Designing a nanobody against a Homburgvirus HNH homing endonuclease

The target, the HNH homing endonuclease from Homburgvirus: MINKKQVEGFPNYTVYSDGRIFSHNRNRFLVPTKDKYGYLTVQLSSCGETKRVKVHRIVSLAFIPNEEDKPQVNHINEIKDDNNVSNLEWVTNKENMNHGTGLQRSIDKRSKAIIGTSLSDGSILIFKSIGEAKRLGGFNPSGVSRCLHGKLKSHHNYCWKFMFDNN

The starting nanobody, numbered sequentially rather than by an antibody scheme: EVQLAESGGGLVEPGGSLRLSCAASGRTFSGYPLGWGRQAPGKQRELVATISILGTTDYVDSVKGRFTISRDNAKNTVYLQMNSLKPEDTAVYYCNAKSVSIYTGPTDSWGQGTQVTVSS

Predicted structure:
């Protein structure tokens, strides 16, 4: 049985329990892109805000109760592009480290990834690190770092946050 | 998807100048680091000039001081001004737009190339 729900915060999109996301504005299913860690992502927009989000989190938030407020979503079969709800579970950071190759994945650089959201149009830049933001973006590391730590509102018209919520 | 079209190549004498242009369609350039690569006969493609999203430039030593990369986000165009051209600059020049996201694949976008020939 395939269930569907409106994506919270993005009313022009419907998420399906098999991992597909439909765009009502474009009248089509989105084609996800893999990140460097193998996770599928999509770009969602709402009222001038655009955000690139993990499919497995969208599916889990929509269909899997999280009464213990666990911070992470794990792929049970370790196939990161299989985002069927039956393959997803909410886990703690410790549980995720112990599942399959979880120790190596938690050591991965994904906790250093940053997202810049444009104050003008909501467009999004994502970098692996502050260093990549300097090298590819030209952004000053101290300005980005101050945004990340709440000491600046924005740097070069972007609001900078760590991409992954550490809870 | 960004599609890239280079222009401005041609035949020039040593010491001459050329200005290459690359226009994007499908998407704007403003969110992409950009660059120019070249491939000489029998050699691997090499990236010779880059420009970051905010305009910071970098060059390989062999072209530093002679080539200048610039971008015009309003015209959705990147340029390579090539001065003091040498026979060893002879190559097919390719425009490049890099992924800036952990969500895009490893593949940069490359144009079809434009031939630059420097000969007496």

All structures and outcomes here are computed predictions, with no experimental measurement behind them.

Round 1. Leu54→Ala was predicted to strongly disfavor complex formation. In CDR2, Leu54 had made a main-chain hydrogen bond with target Gly137 and nestled against Gly137, Gly138, Phe139 and His156. The variant could not be placed reliably, perhaps because a methyl group cannot fill that site. The starting design remained the baseline.

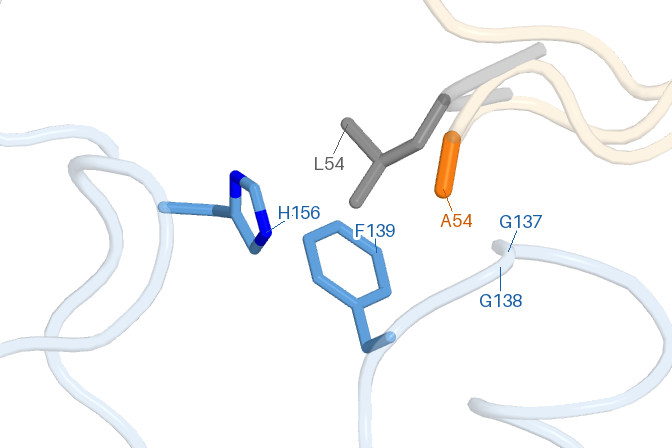
Leu54→Ala beside target Gly137, Gly138, Phe139 and His156, with the old side chain gray, the new one orange and target residues blue. In every panel, a dashed line is a polar contact in that particular model; the text goes by what most predictions agree on, which may be fewer bonds.

Round 2. The computed verdict on Gly105→Phe was that it made little difference. Neither residue at this CDR3 position kept a consistent contact with the target. The pose shifted, but the added ring found no lasting partner, and the baseline stood.

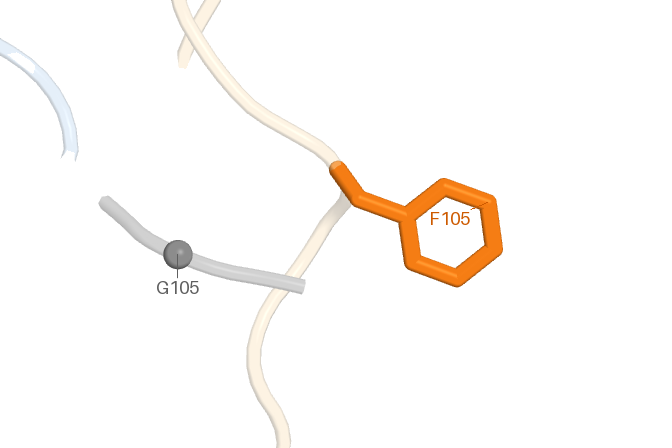
Gly105→Phe, with no target residue near enough to be drawn.

Round 3. The predicted outcome of Leu54→Tyr for target engagement was a large loss. No trustworthy pose emerged, and Leu54 stayed. Since both shrinking and enlarging it had cost so much, the site by target Phe139 and His156 seemed to need a particular shape.

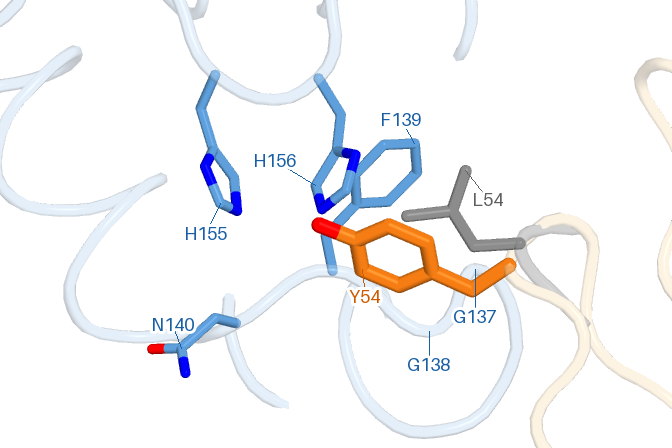
Leu54→Tyr among target Gly137, Gly138, Phe139, Asn140, His155 and His156.

Round 4. Once Tyr103→Leu was introduced, the nanobody was predicted to bind more tightly. The CDR3 tyrosine had rested on target Met163; in a shifted pose, the leucine lay against His99 and made a backbone hydrogen bond to Glu89. The binder's Ser52, Ser99 and Ser101 also gained hydrogen bonds, to the target's Gly137 backbone, Glu68 and Glu89 respectively. The benefit may therefore have come from the wider rearrangement. This variant became the baseline.

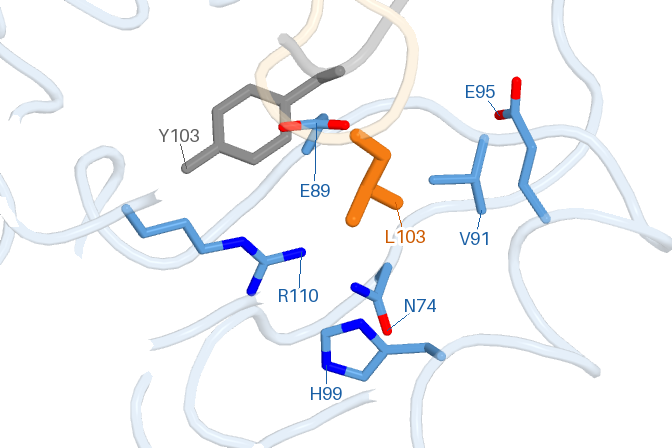
Tyr103→Leu near target Glu89, Val91, Glu95, His99 and Arg110.

Round 5. Arg27→Asn/Ser99→Trp likely disfavored complex formation. Arg27 in CDR1 had only grazed target Asn66, whereas Ser99 in CDR3 had hydrogen-bonded to Glu68. Trading that hydroxyl for a bulky indole could have been the problem, but the variant had no dependable pose and the replacements were not tested separately. Neither was kept.

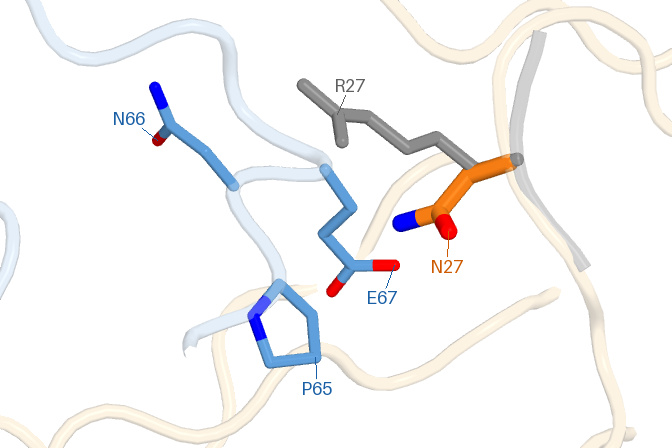
Arg27→Asn next to target Pro65, Asn66 and Glu67.

Round 6. The modelled verdict on Ser52→Thr/Thr107→Arg was beneficial. In CDR2, Thr52 gave up the serine's hydrogen bond to target Gly137 but, with its extra methyl group, extended its packing to Leu136 and Gly138. In CDR3, position 107 exchanged a hydrogen bond to target Glu68 for a salt bridge with Glu95. Either could have helped, and both entered the baseline.

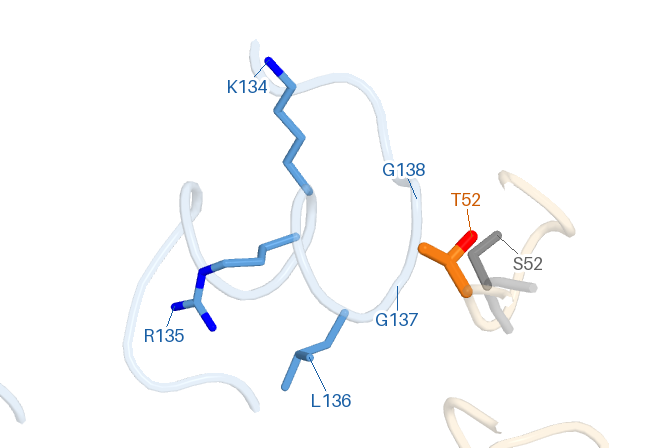
Ser52→Thr against target Lys134, Arg135, Leu136, Gly137 and Gly138.

Round 7. For Ile53→Val, the computed effect on engagement was a loss. This CDR2 residue kept its main-chain hydrogen bonds with target Leu136 and Gly137 and still packed against Gly137, but the shorter side chain no longer reached Leu125. That hydrophobic contact may have mattered in this particular baseline, which retained Ile53.

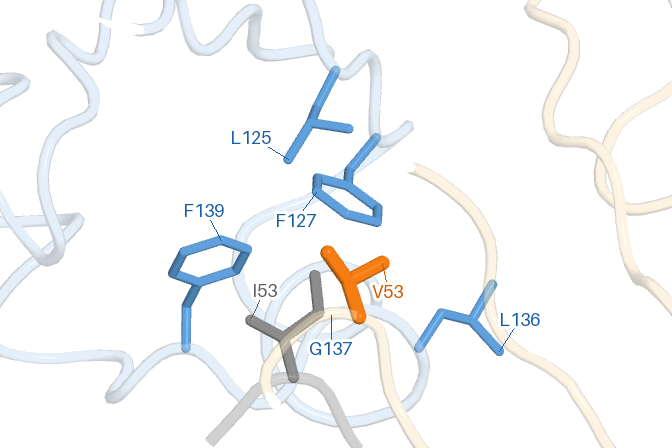
Ile53→Val with target Leu125, Phe127, Leu136, Gly137 and Phe139.

Round 8. With Thr56→Val in place, the nanobody was expected to bind neither more tightly nor more weakly. These similarly shaped side chains both just brushed target Gly138 from CDR2, so the hydroxyl apparently contributed little. The baseline was unchanged.

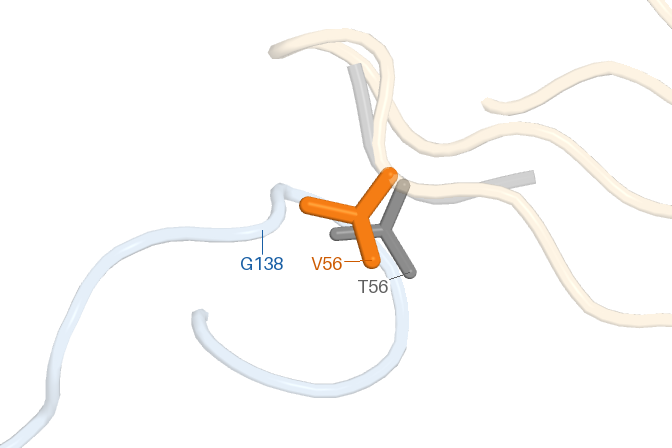
Thr56→Val beside target Gly138.

Round 9. Leu54→Glu was predicted to weigh heavily against complex formation. The leucine had still been seated against target Gly138, Phe139 and His156, and without it the model again settled on no credible pose. A carboxylate is plausibly a poor substitute against a largely uncharged, partly aromatic surface. Leu54 was retained.

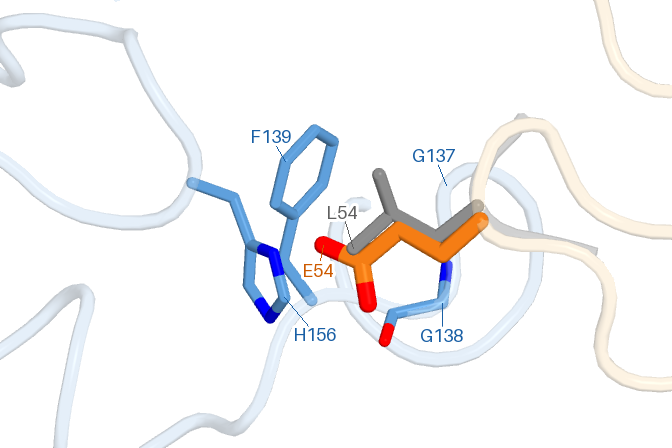
Leu54→Glu facing target Gly137, Gly138, Phe139 and His156.

Round 10. Ile102→Thr came out as beneficial in the prediction. The CDR3 isoleucine had packed against target Ile126, Met163 and Phe164, while the threonine merely skimmed Ile126. As the pose shifted, binder Val100 gained a main-chain hydrogen bond with Ile126 and packing against Phe127, and binder Ile53 reached Phe139. Binder Ser101 lost its hydrogen bond to Glu89, and Thr104 and Arg107 both left Glu95. A smaller, more polar residue may have let CDR3 settle along the target strand, outweighing those losses. This became the baseline.

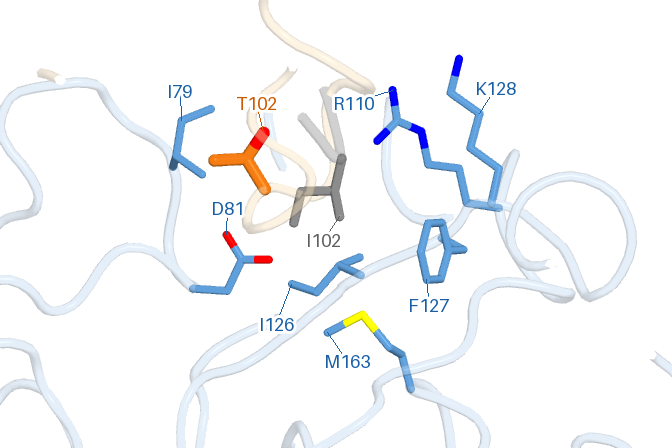
Ile102→Thr near target Arg110, Ile126, Phe127, Lys128 and Met163.

Round 11. The predicted result of Leu54→Phe/Ser101→Phe was a large loss of engagement. Phe54 preserved the main-chain bond with target Gly137 and touched Phe139 and His156, but not Gly138. In CDR3, Ser101 had lightly touched target Ile124 and Ile126, whereas Phe101 lay on Pro65. Binder Thr102 and Leu103 found new contacts, but Leu103 lost its backbone bond to Arg110, Ile53 left Phe139 and Pro106 left Leu136. The result fitted the sensitivity of position 54, although Phe101 could share the blame. Neither was adopted.

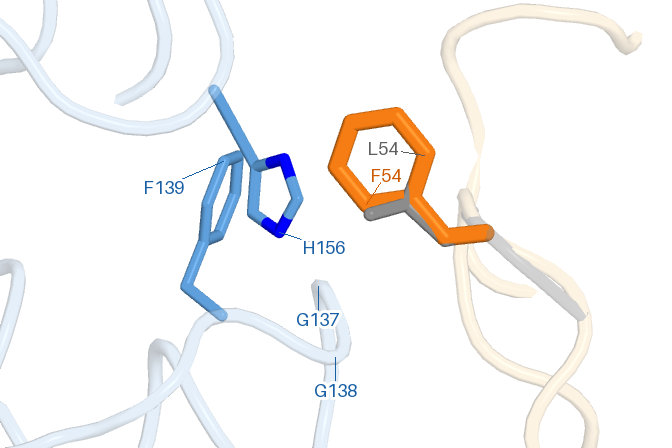
Leu54→Phe against target Gly137, Gly138, Phe139 and His156.

Round 12. When Ile53→Val was introduced into the newer baseline, predicted binding was about the same. Valine kept the main-chain bonds but lost target Leu125 and Phe139. In CDR3, Thr102 gained a hydrogen bond to target Glu89 and Leu103 packed against Ala113 and Ile126, while the Leu103 bond to Arg110 and the Pro106 contact with Leu136 disappeared. The gains may have compensated, but the contacts did not clearly explain the difference from round 7. Ile53 stayed.

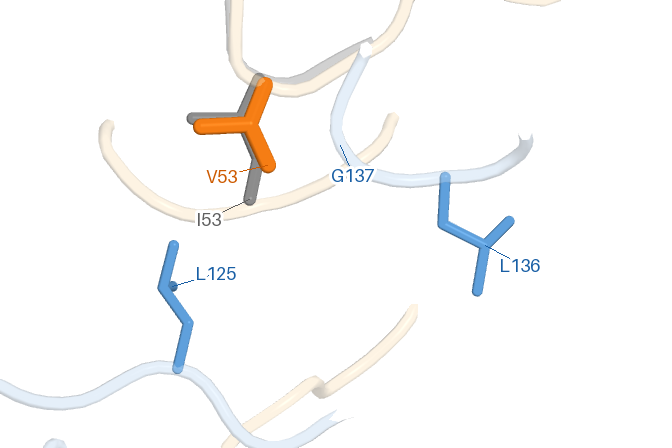
Ile53→Val beside target Leu125, Leu136 and Gly137.

Round 13. Val100→Ile likely made complex formation less favorable. Isoleucine kept the contact with target Phe127 and added Leu136, but the pose shifted and the main-chain bond with Ile126 was lost, as was the contact between binder Ile53 and Phe139. Even one extra carbon seemed enough to move CDR3 off the strand, and the baseline kept Val100.

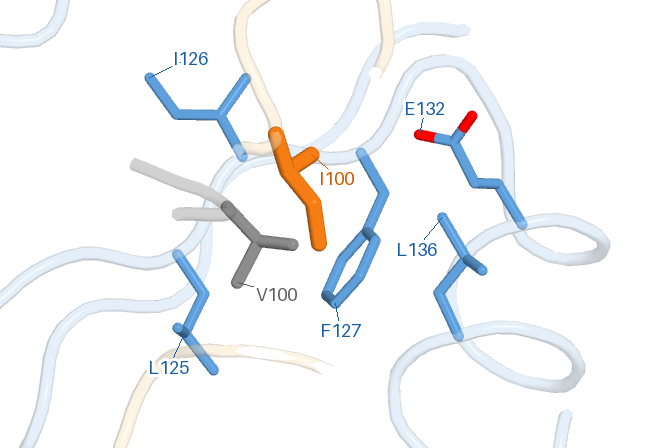
Val100→Ile among target Leu125, Ile126, Phe127, Glu132 and Leu136.

Round 14. The computed verdict on Ser101→Asn/Gly105→Tyr was detrimental. These CDR3 positions had been peripheral, Ser101 near target Ile124 and Ile126, and Gly105 near Lys128. In a shifted pose, Asn101 met Ile64 and Tyr105 met Glu95. Binder Leu103 gained Ile126 but lost its bond to Arg110, while Ile53 left Phe139 and Pro106 left Leu136. The larger residues may have drawn the loop out of place, though neither could be singled out. Both were dropped.

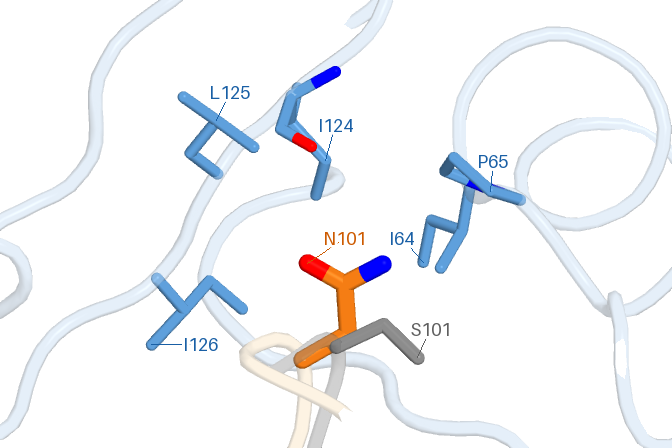
Ser101→Asn near target Ile64, Pro65, Ile124, Leu125 and Ile126.

Round 15. The outcome of Leu103→Trp for predicted engagement was essentially no change. Leucine had by now come to rest on target Met163 and Phe164, with a backbone hydrogen bond to Arg110. Tryptophan lost that bond but kept both packing partners and spread onto Glu89, Arg110 and Ala113. The broader contact may have offset the missing bond, and there was evidently room for bulk. Leu103 remained in the baseline.

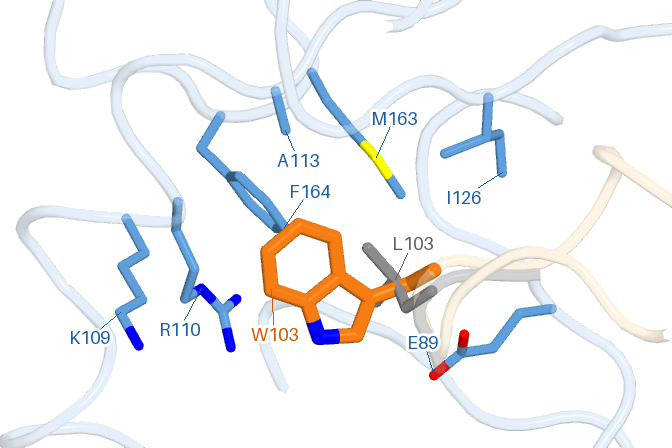
Leu103→Trp with target Glu89, Arg110, Ala113, Met163 and Phe164.

Round 16. Once Val100→Tyr was introduced, the nanobody was predicted to bind much more weakly. The tyrosine lay against target Ile126 and Lys128, without valine's main-chain bond to Ile126 or its contact with Phe127. In the shifted pose, binder Ile53 traded Phe139 for Phe127, Thr102 met Met163, and Leu103 left Arg110 and Met163 for Val91. As with isoleucine, extra bulk apparently disrupted the pairing with the target strand. The baseline held.

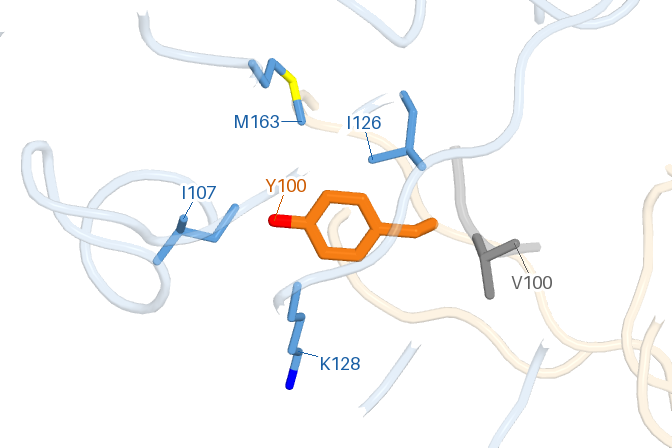
Val100→Tyr near target Ile107, Ile126, Lys128 and Met163.

The best design was the one from round 10, carrying Ser52→Thr/Ile102→Thr/Tyr103→Leu/Thr107→Arg. It had a confidently modelled interface and was predicted to bind far better than the starting nanobody.

Its sequence: EVQLAESGGGLVEPGGSLRLSCAASGRTFSGYPLGWGRQAPGKQRELVATITILGTTDYVDSVKGRFTISRDNAKNTVYLQMNSLKPEDTAVYYCNAKSVSTLTGPRDSWGQGTQVTVSS

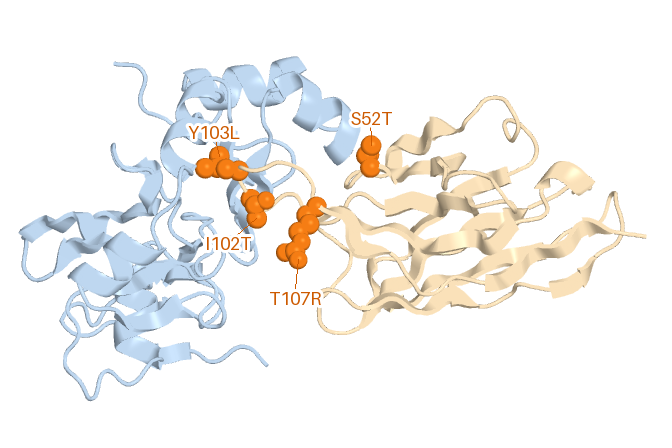
The final complex, with the target pale blue, the binder pale orange and side chains that differ from the start shown as orange spheres.

For this target, the predictions favor main-chain hydrogen bonds surrounded by closely fitted, mostly nonpolar side chains. CDR2 carries one part of the interface, with Thr52, Ile53 and Leu54 covering target Leu136 to Phe139, while binder Pro33, Lys98 and Pro106 also close around Leu136. Position 54 wants leucine against target Phe139 and His156, and small, acidic or aromatic substitutes are best avoided. Isoleucine is the safer choice at 53, where valine was tolerated in only one of two backgrounds.

In CDR3, the predictions favor a compact valine at 100, bonded to target Ile126 and packed against Phe127, over anything larger that was tried. They prefer threonine to isoleucine at 102, and accept leucine or tryptophan at 103 against target Met163 and Phe164. Arg107 was carried along, but its salt bridge did not persist, so it is not an established requirement. Enlarging peripheral CDR3 residues brought no predicted benefit, and extra contacts are best avoided when they cost the main-chain bond to the target strand.